Biochemist: This site on a DinB-like domain-containing protein from Chloroflexota is largely loop, with carboxylates scattered among glycines, prolines and a few greasy side chains. How does a minibinder grip a surface so comfortable in water?

The target is: MESNELIIDGLGRVNQLLHRVLKDLPFEMLNEMPSKDTNSISWLLWHLTRVQDHHLSDLEGVPQLWVSSNFYAQFEMDPNGDETGNGHTIEQVKAFNVKDSMLLTRYNDAVFARAKRYLPQLTCKDFNRVLDEPQYDPMPTVGVRLVSVLSDNTQHVGQALFVRGMLQGFGWRV

The starting binder is: GKKVYFYFFIDKSKLEKVIEETKKLGKELGLKPIPPKNKPGKYQIRRNHKRPDRVELLITFEVA

A model of the two together, with the target as the first chain:
């Protein structure tokens, strides 16, 4: 199994779990924070998808789907490509509101479909390309970035599943 | 007011011309420019690692 195939398999599992956490989710739980200091399901799924879109578009050299496919407008947000939710305050999480869970599935499906087209094009040499990010030591490679994206996505989708279990109780285990 | 967005993914060499033409168009349409939140300028530029010769440019207006 090649390195690009491992990343695709991992991101596919994230996509599957995203669909699972949203399946038959009551609307009142979509934007609900399980406590005053925690993230919501909608925020977690939006955030993880923004992270994938943000980084994979940069690696590929194309605009983010957030902008090029007008997802920002569907989320009723700005087309700010730097906004992924990283560093959001609790007030920003509280204000985050998605009116239809299908928007989250459509966005993740679109970003994952792009990953499935792009990642097979990467060679071992491409994985070893160093990204110009001098704030890090050592500076990350494309491969390191892709593992970072997979790790971020896996953590946040896991958190979303846990939040649904907190809100609905027994039966929402992975 | 409602917001109007102009988005570009262009060569860096065209940046100043596109900004000037977009500002001119905004003025002709009676639109009010809005700076990006937490940014010093009236527009946002995002670089791209794969295409370092290009930038993403976002210019935001409000309907007056």
């Amino acid at each position: 199994m090649e390195s690009n195939e491992l990343i695709i398999d991992g991101l596919g599992r994230v996509n599957q779990l995203l669909h699972r956490v949203l399946k038959d989710l009551p609307f009142e739980m979509l934007n609900e924070m399980p406590s005053k200091d925690t993230n919501s399901i909608s925020w977690l799924l939006w955030h993880l998808t923004r992270v994938q879109d943000h980084h994979l578009s940069d690696l590929e050299g194309v605009p983010q789907l957030w902008v090029s496919s007008n997802f920002y407008a569907q989320f009723e947000m700005d087309p700010n490509g730097d906004e992924t939710g990283n560093g959001h305050t609790i007030e920003q999480v509280k204000a985050f509101n998605v009116k239809d869970s299908m928007l989250l599935t459509r966005y993740n499906d679109a970003v994952f479909a792009r990953a499935k087209r792009y990642l097979p094009q990467l060679t071992c040499k491409d994985f070893n390309r160093v990204l110009d990010e001098p704030q890090y030591d050592p500076m990350p490679t494309v491969g390191v970035r892709l593992v970072s994206v997979l790790s971020d996505n896996t953590q946040h989708v896991g958190q979303a599943l846990f939040v649904r279990g907190m809100l609905q109780g027994f039966g929402w285990r992975v | 007011g409602k917001k109007v967005y102009f988005y570009f993914f262009i060569d860096k060499s065209k940046l100043e011309k596109v900004i000037e033409e977009t500002k001119k168009l905004g003025k002709e349409l009676g639109l009010k420019p809005i700076p990006p939140k937490n940014k010093p300028g009236k527009y946002q530029i995002r670089r791209n690692h794969k295409r370092p010769d290009r930038v993403e440019l976002l210019i935001t207006f409000e309907v007056a």

Structural biologist: Every structure and binding outcome here is an in silico prediction, not a measurement. The starting binder has no reliable placement on the target.

Biochemist: Then binder H49, in a loop, and E56, in the third strand, have no known partners. What do H49E and E56R together do to binding?

Structural biologist: They are predicted to impair it. The mutant also lacks a settled position, so contacts offer no explanation.

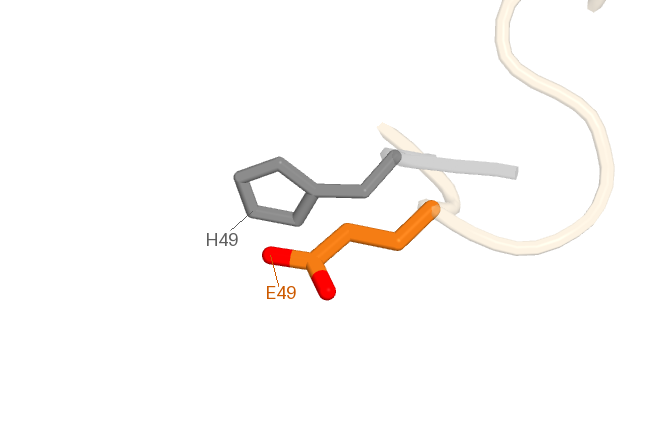
H49E, with the old binder laid onto the new pose and no target residue near enough to draw; close-ups show old side chains gray, new ones orange and target residues blue. Each close-up shows one of several predicted models, with close polar atoms joined by dashes; the text goes by what most predictions agree on, which may be fewer bonds.

Biochemist: Loop residue K50 has no defined partner either. How would you classify K50L?

Structural biologist: As affinity-reducing in the model. Placement stays uncertain, leaving the cause open.

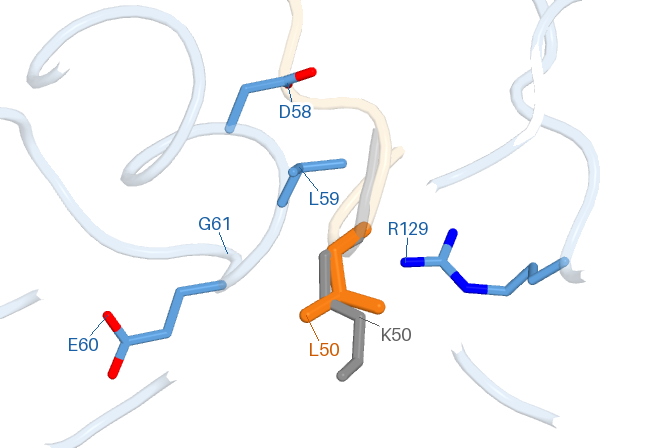
K50L with target D58, L59, E60, G61 and R129.

Biochemist: Back to the unplaced H49. Does H49N retain less affinity than the start?

Structural biologist: No, it is predicted to hold more, and becomes the best design so far. The binder now docks convincingly, with N49 making a backbone hydrogen bond to target D58 and resting against D58 and L131. A small, neutral amide may let this loop settle.

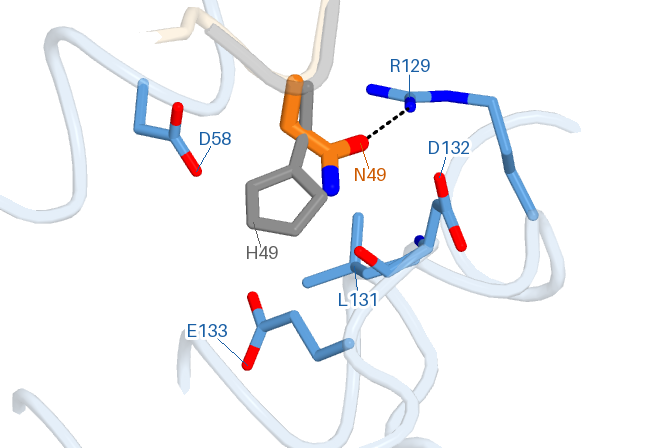
H49N with target D58, R129, L131, D132 and E133.

Biochemist: Nearby, binder R47 forms a salt bridge with target D132 and hydrogen-bonds to its backbone. Is R47E tolerated together with N49D, at the residue lying against target D58?

Structural biologist: No, predicted affinity falls steeply, and the docking becomes unreliable. Two new carboxylates facing aspartates suggest repulsion, though I cannot apportion the blame.

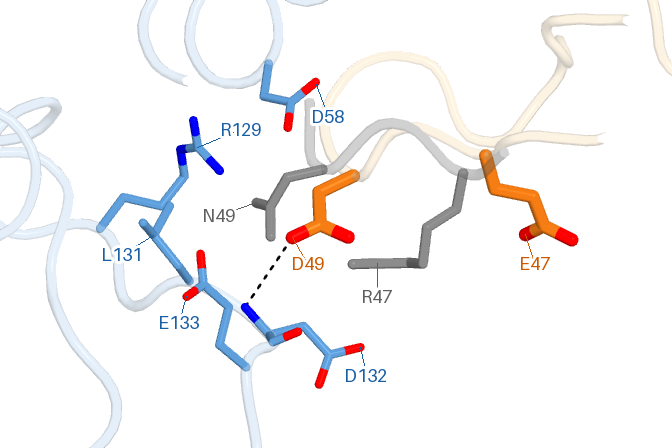
R47E and N49D with target D58, R129, L131, D132 and E133.

Biochemist: Binder R46, on the second strand, touches target H54 and G81 and forms a salt bridge with D82. What does R46H do?

Structural biologist: It weakens computed binding and leaves no trustworthy pose. Histidine is shorter and mostly neutral, so probably cannot sustain that bridge.

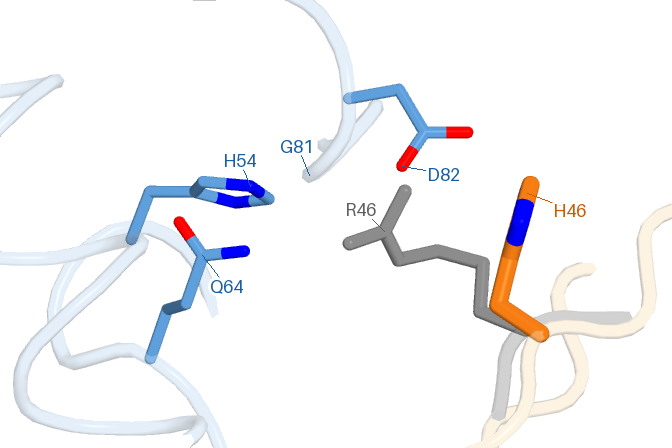
R46H with target H54, Q64, G81 and D82.

Biochemist: Binder L58, on the third strand, leans on target P79. Is L58R enhancing, reducing or neutral?

Structural biologist: Strongly affinity-reducing, by prediction, with the placement lost. A charged group is presumably a poor partner for proline's nonpolar ring, even amid acids.

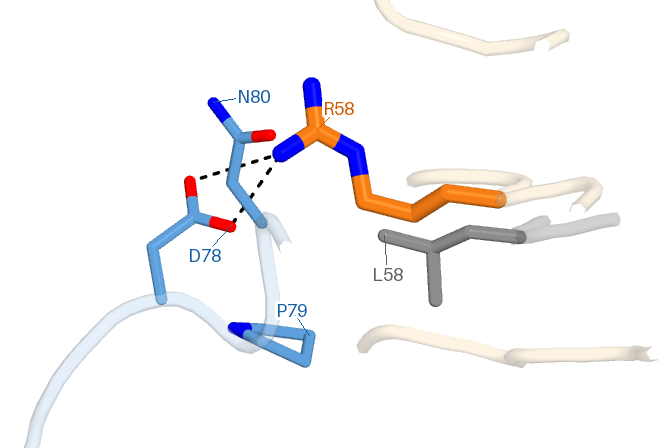
L58R with target D78, P79 and N80.

Biochemist: Does L58F, at that same contact with target P79, retain less affinity than the best design so far?

Structural biologist: Yes, the model expects less, though the drop is milder than with arginine. The docking is again doubtful. Hydrophobicity alone seems insufficient; leucine's size and shape may matter too.

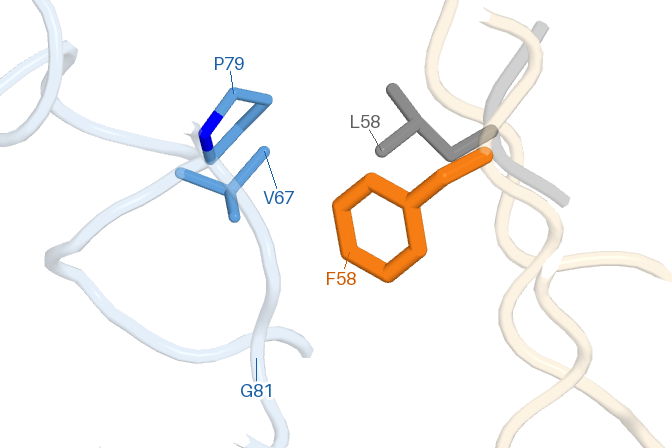
L58F with target V67, P79 and G81.

Biochemist: Binder F9, on the first strand, covers target G61, V62 and P63. Is F9R tolerated?

Structural biologist: No, much of the predicted affinity is lost, along with a dependable pose. That nonpolar patch likely suits an aromatic ring better than a charge that needs water.

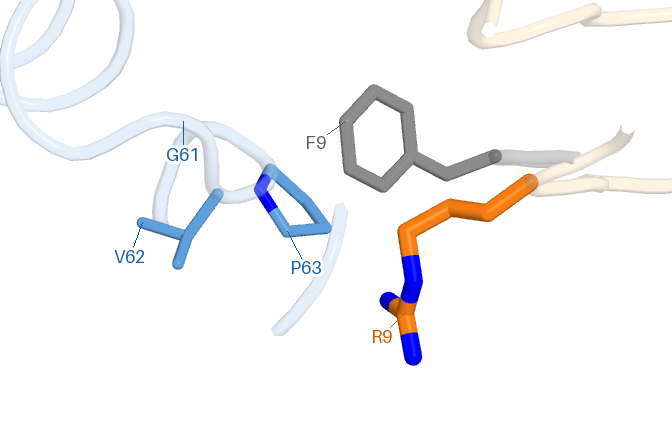
F9R with target G61, V62 and P63.

Biochemist: Binder N49 lies against target D58 and L131. K50 hydrogen-bonds to D58, backbone to backbone, and brushes L59, E60 and G61, near the target's similarly charged R129. What happens with N49I plus K50R?

Structural biologist: Modelled binding suffers and the position becomes uncertain. Branched isoleucine could strain the loop, while arginine keeps a positive charge by R129, but their effects are inseparable here.

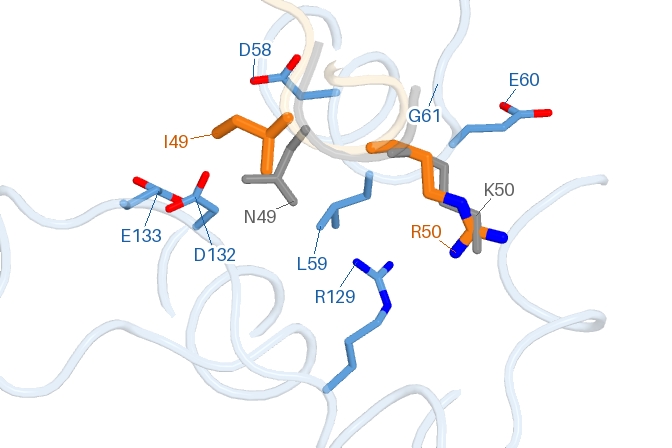
N49I and K50R with target D58, L59, E60, G61, R129, D132 and E133.

Biochemist: Binder N48, in that loop, touches target G61. Where does N48S fall?

Structural biologist: It is predicted to reduce affinity sharply, with no clear docking. One modest contact hardly explains that; perhaps asparagine also shapes the loop.

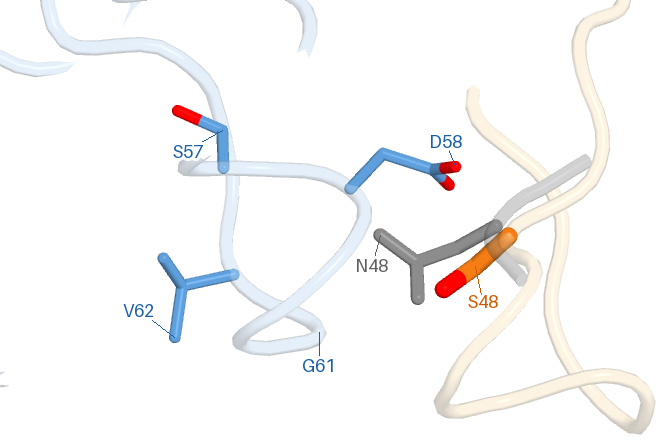
N48S with target S57, D58, G61 and V62.

Biochemist: Take R46Y with N48Y, replacing the binder's partners for target D82 and G61. Is less affinity retained?

Structural biologist: Yes, less is expected, and the mutant finds no convincing position. Lost charge or added bulk could be responsible.

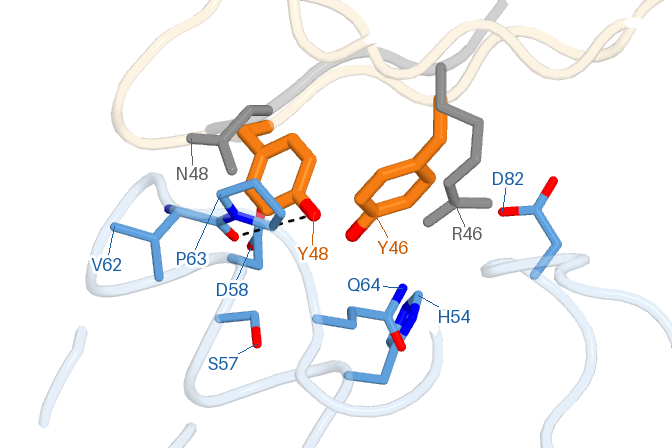
R46Y and N48Y with target H54, S57, D58, V62, P63, Q64 and D82.

Biochemist: Binder P33 sits in a loop with no lasting target contact. Is P33N tolerated?

Structural biologist: Yes, and predicted affinity even improves, so it joins H49N in the best design so far. N33 makes no persistent contact either, but binder K39 gains a salt bridge to target D82. Removing proline may free the loop to reposition that lysine.

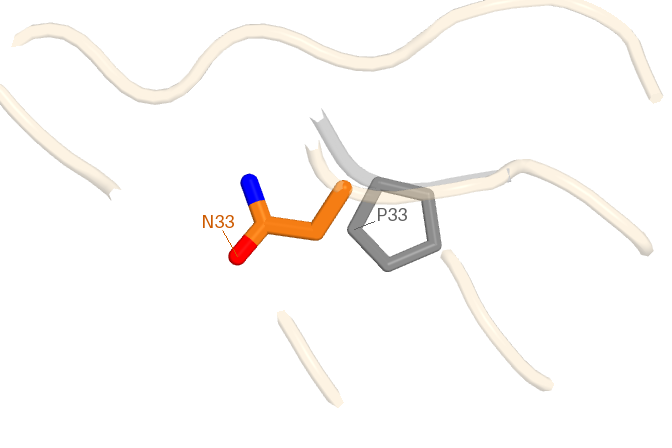
P33N, with no target residue near enough to draw.

Biochemist: Binder R46 now hydrogen-bonds to target H54, besides touching G81 and bridging to D82. What is the effect of R46L?

Structural biologist: It severely impairs predicted binding. Leucine still touches G81 and D82, but both polar links vanish, as does binder Q44's hydrogen bond to D82. Simply filling the space appears inadequate.

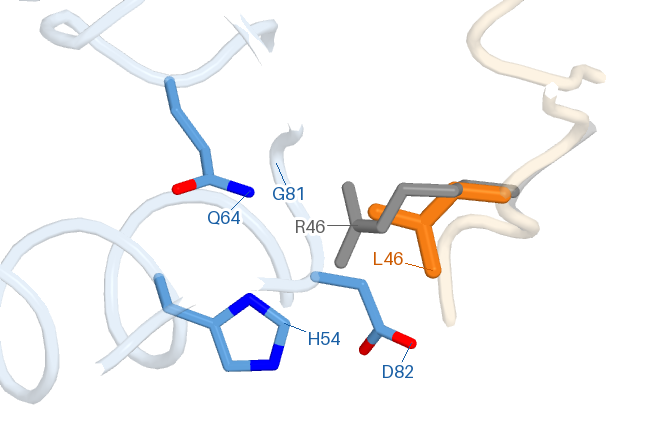
R46L with target H54, Q64, G81 and D82.

Biochemist: That Q44, on the second strand, hydrogen-bonds to target N80 and D82. How do you class Q44K?

Structural biologist: Affinity-reducing, as computed. Lysine touches both and forms a salt bridge with D82, but glutamine's hydrogen bonds go. So do the bridges from binder K3 to target D78 and binder K39 to D82. The extra cation may compete with existing ones.

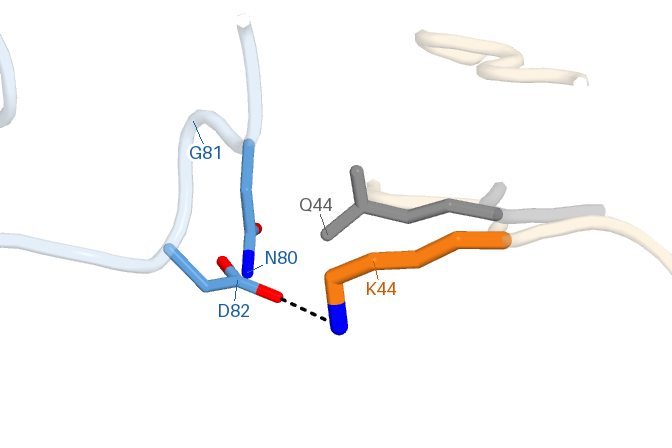
Q44K with target N80, G81 and D82.

Biochemist: Does R46Q, replacing the arginine that links target H54 and D82, retain less affinity?

Structural biologist: Yes, far less in the prediction. Glutamine keeps the H54 hydrogen bond, touches G81 and D82, and bonds to D82's backbone, yet the salt bridge and binder Q44's bond to D82 disappear. Every replacement at 46 lacks arginine's full positive charge, which suggests that charge matters.

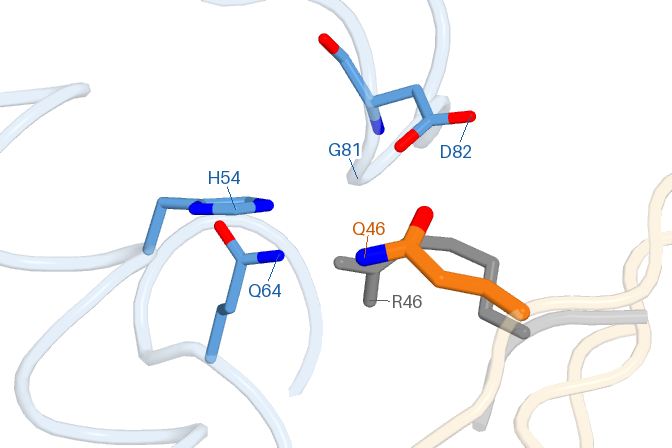
R46Q with target H54, Q64, G81 and D82.

Biochemist: Binder K23, in the first helix, has no regular target partner. K50 holds target D58's backbone and lies along L59 to G61, near R129. Is K23F with K50A tolerated?

Structural biologist: Yes, computed affinity rises, and both are carried into the best design so far. F23 stays off the interface. A50 keeps the backbone hydrogen bond while shedding the other contacts and the charge near R129. Relieved repulsion is plausible, but K50L also removed that charge and fared worse in the undocked start, so small size or context may count. Neither substitution can take sole credit.

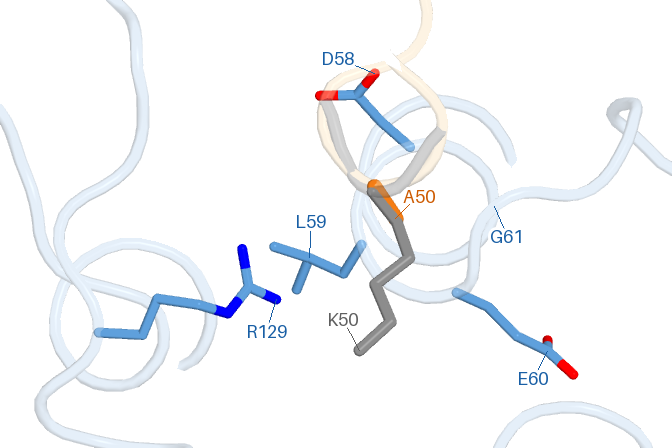
K50A with target D58, L59, E60, G61 and R129.

Biochemist: Binder Q44 bonds to target N80 and D82, and loop residue R51 rests on target G61. What do Q44L and R51M do together?

Structural biologist: They are predicted to weaken binding. M51 still meets G61, whereas L44 only grazes N80. The missing hydrogen bonds are the likelier cause, though the pairing prevents certainty.

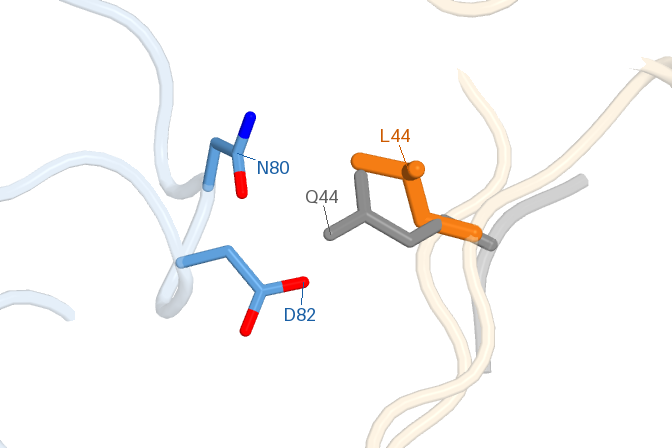
Q44L with target N80 and D82.

Biochemist: Which design comes out best overall?

Structural biologist: The one carrying K23F, P33N, H49N and K50A. It has a confidently modelled interface and far better predicted binding than the start.

Its sequence is: GKKVYFYFFIDKSKLEKVIEETFKLGKELGLKNIPPKNKPGKYQIRRNNARPDRVELLITFEVA

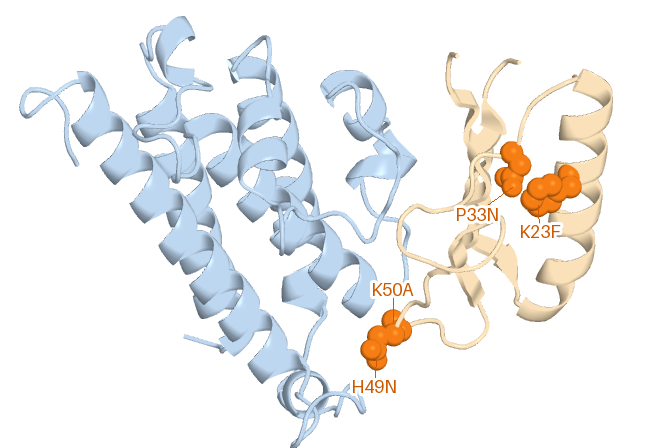
The final complex, with the target pale blue, the binder pale orange and side chains that differ from the start as orange spheres.

Biochemist: So what does this target want from a binder?

Structural biologist: The predictions favor well-placed cations: binder R46 and K39 at target D82, R47 at D132, and K3 at D78. They favor neutral amides as well, with binder Q44 bonding to target N80 and D82, and N48 to S57's backbone. Compact residues at binder 49 and 50, here asparagine and alanine, hold target D58 through their backbones.

Nonpolar contacts complete the interface, with binder F9 over target G61 to P63 and L58 on P79. Binder Y5 meets target Y72, D78 and P79, and Y7 meets P63 and V67, though neither tyrosine is varied here.

The predictions argue against replacing R46, shortening N48, putting acids into the binder's 47 to 49 loop, or swapping F9 or L58 for arginine. Even on this acidic surface, added positive charge is disfavored where it displaces nonpolar packing or existing hydrogen bonds.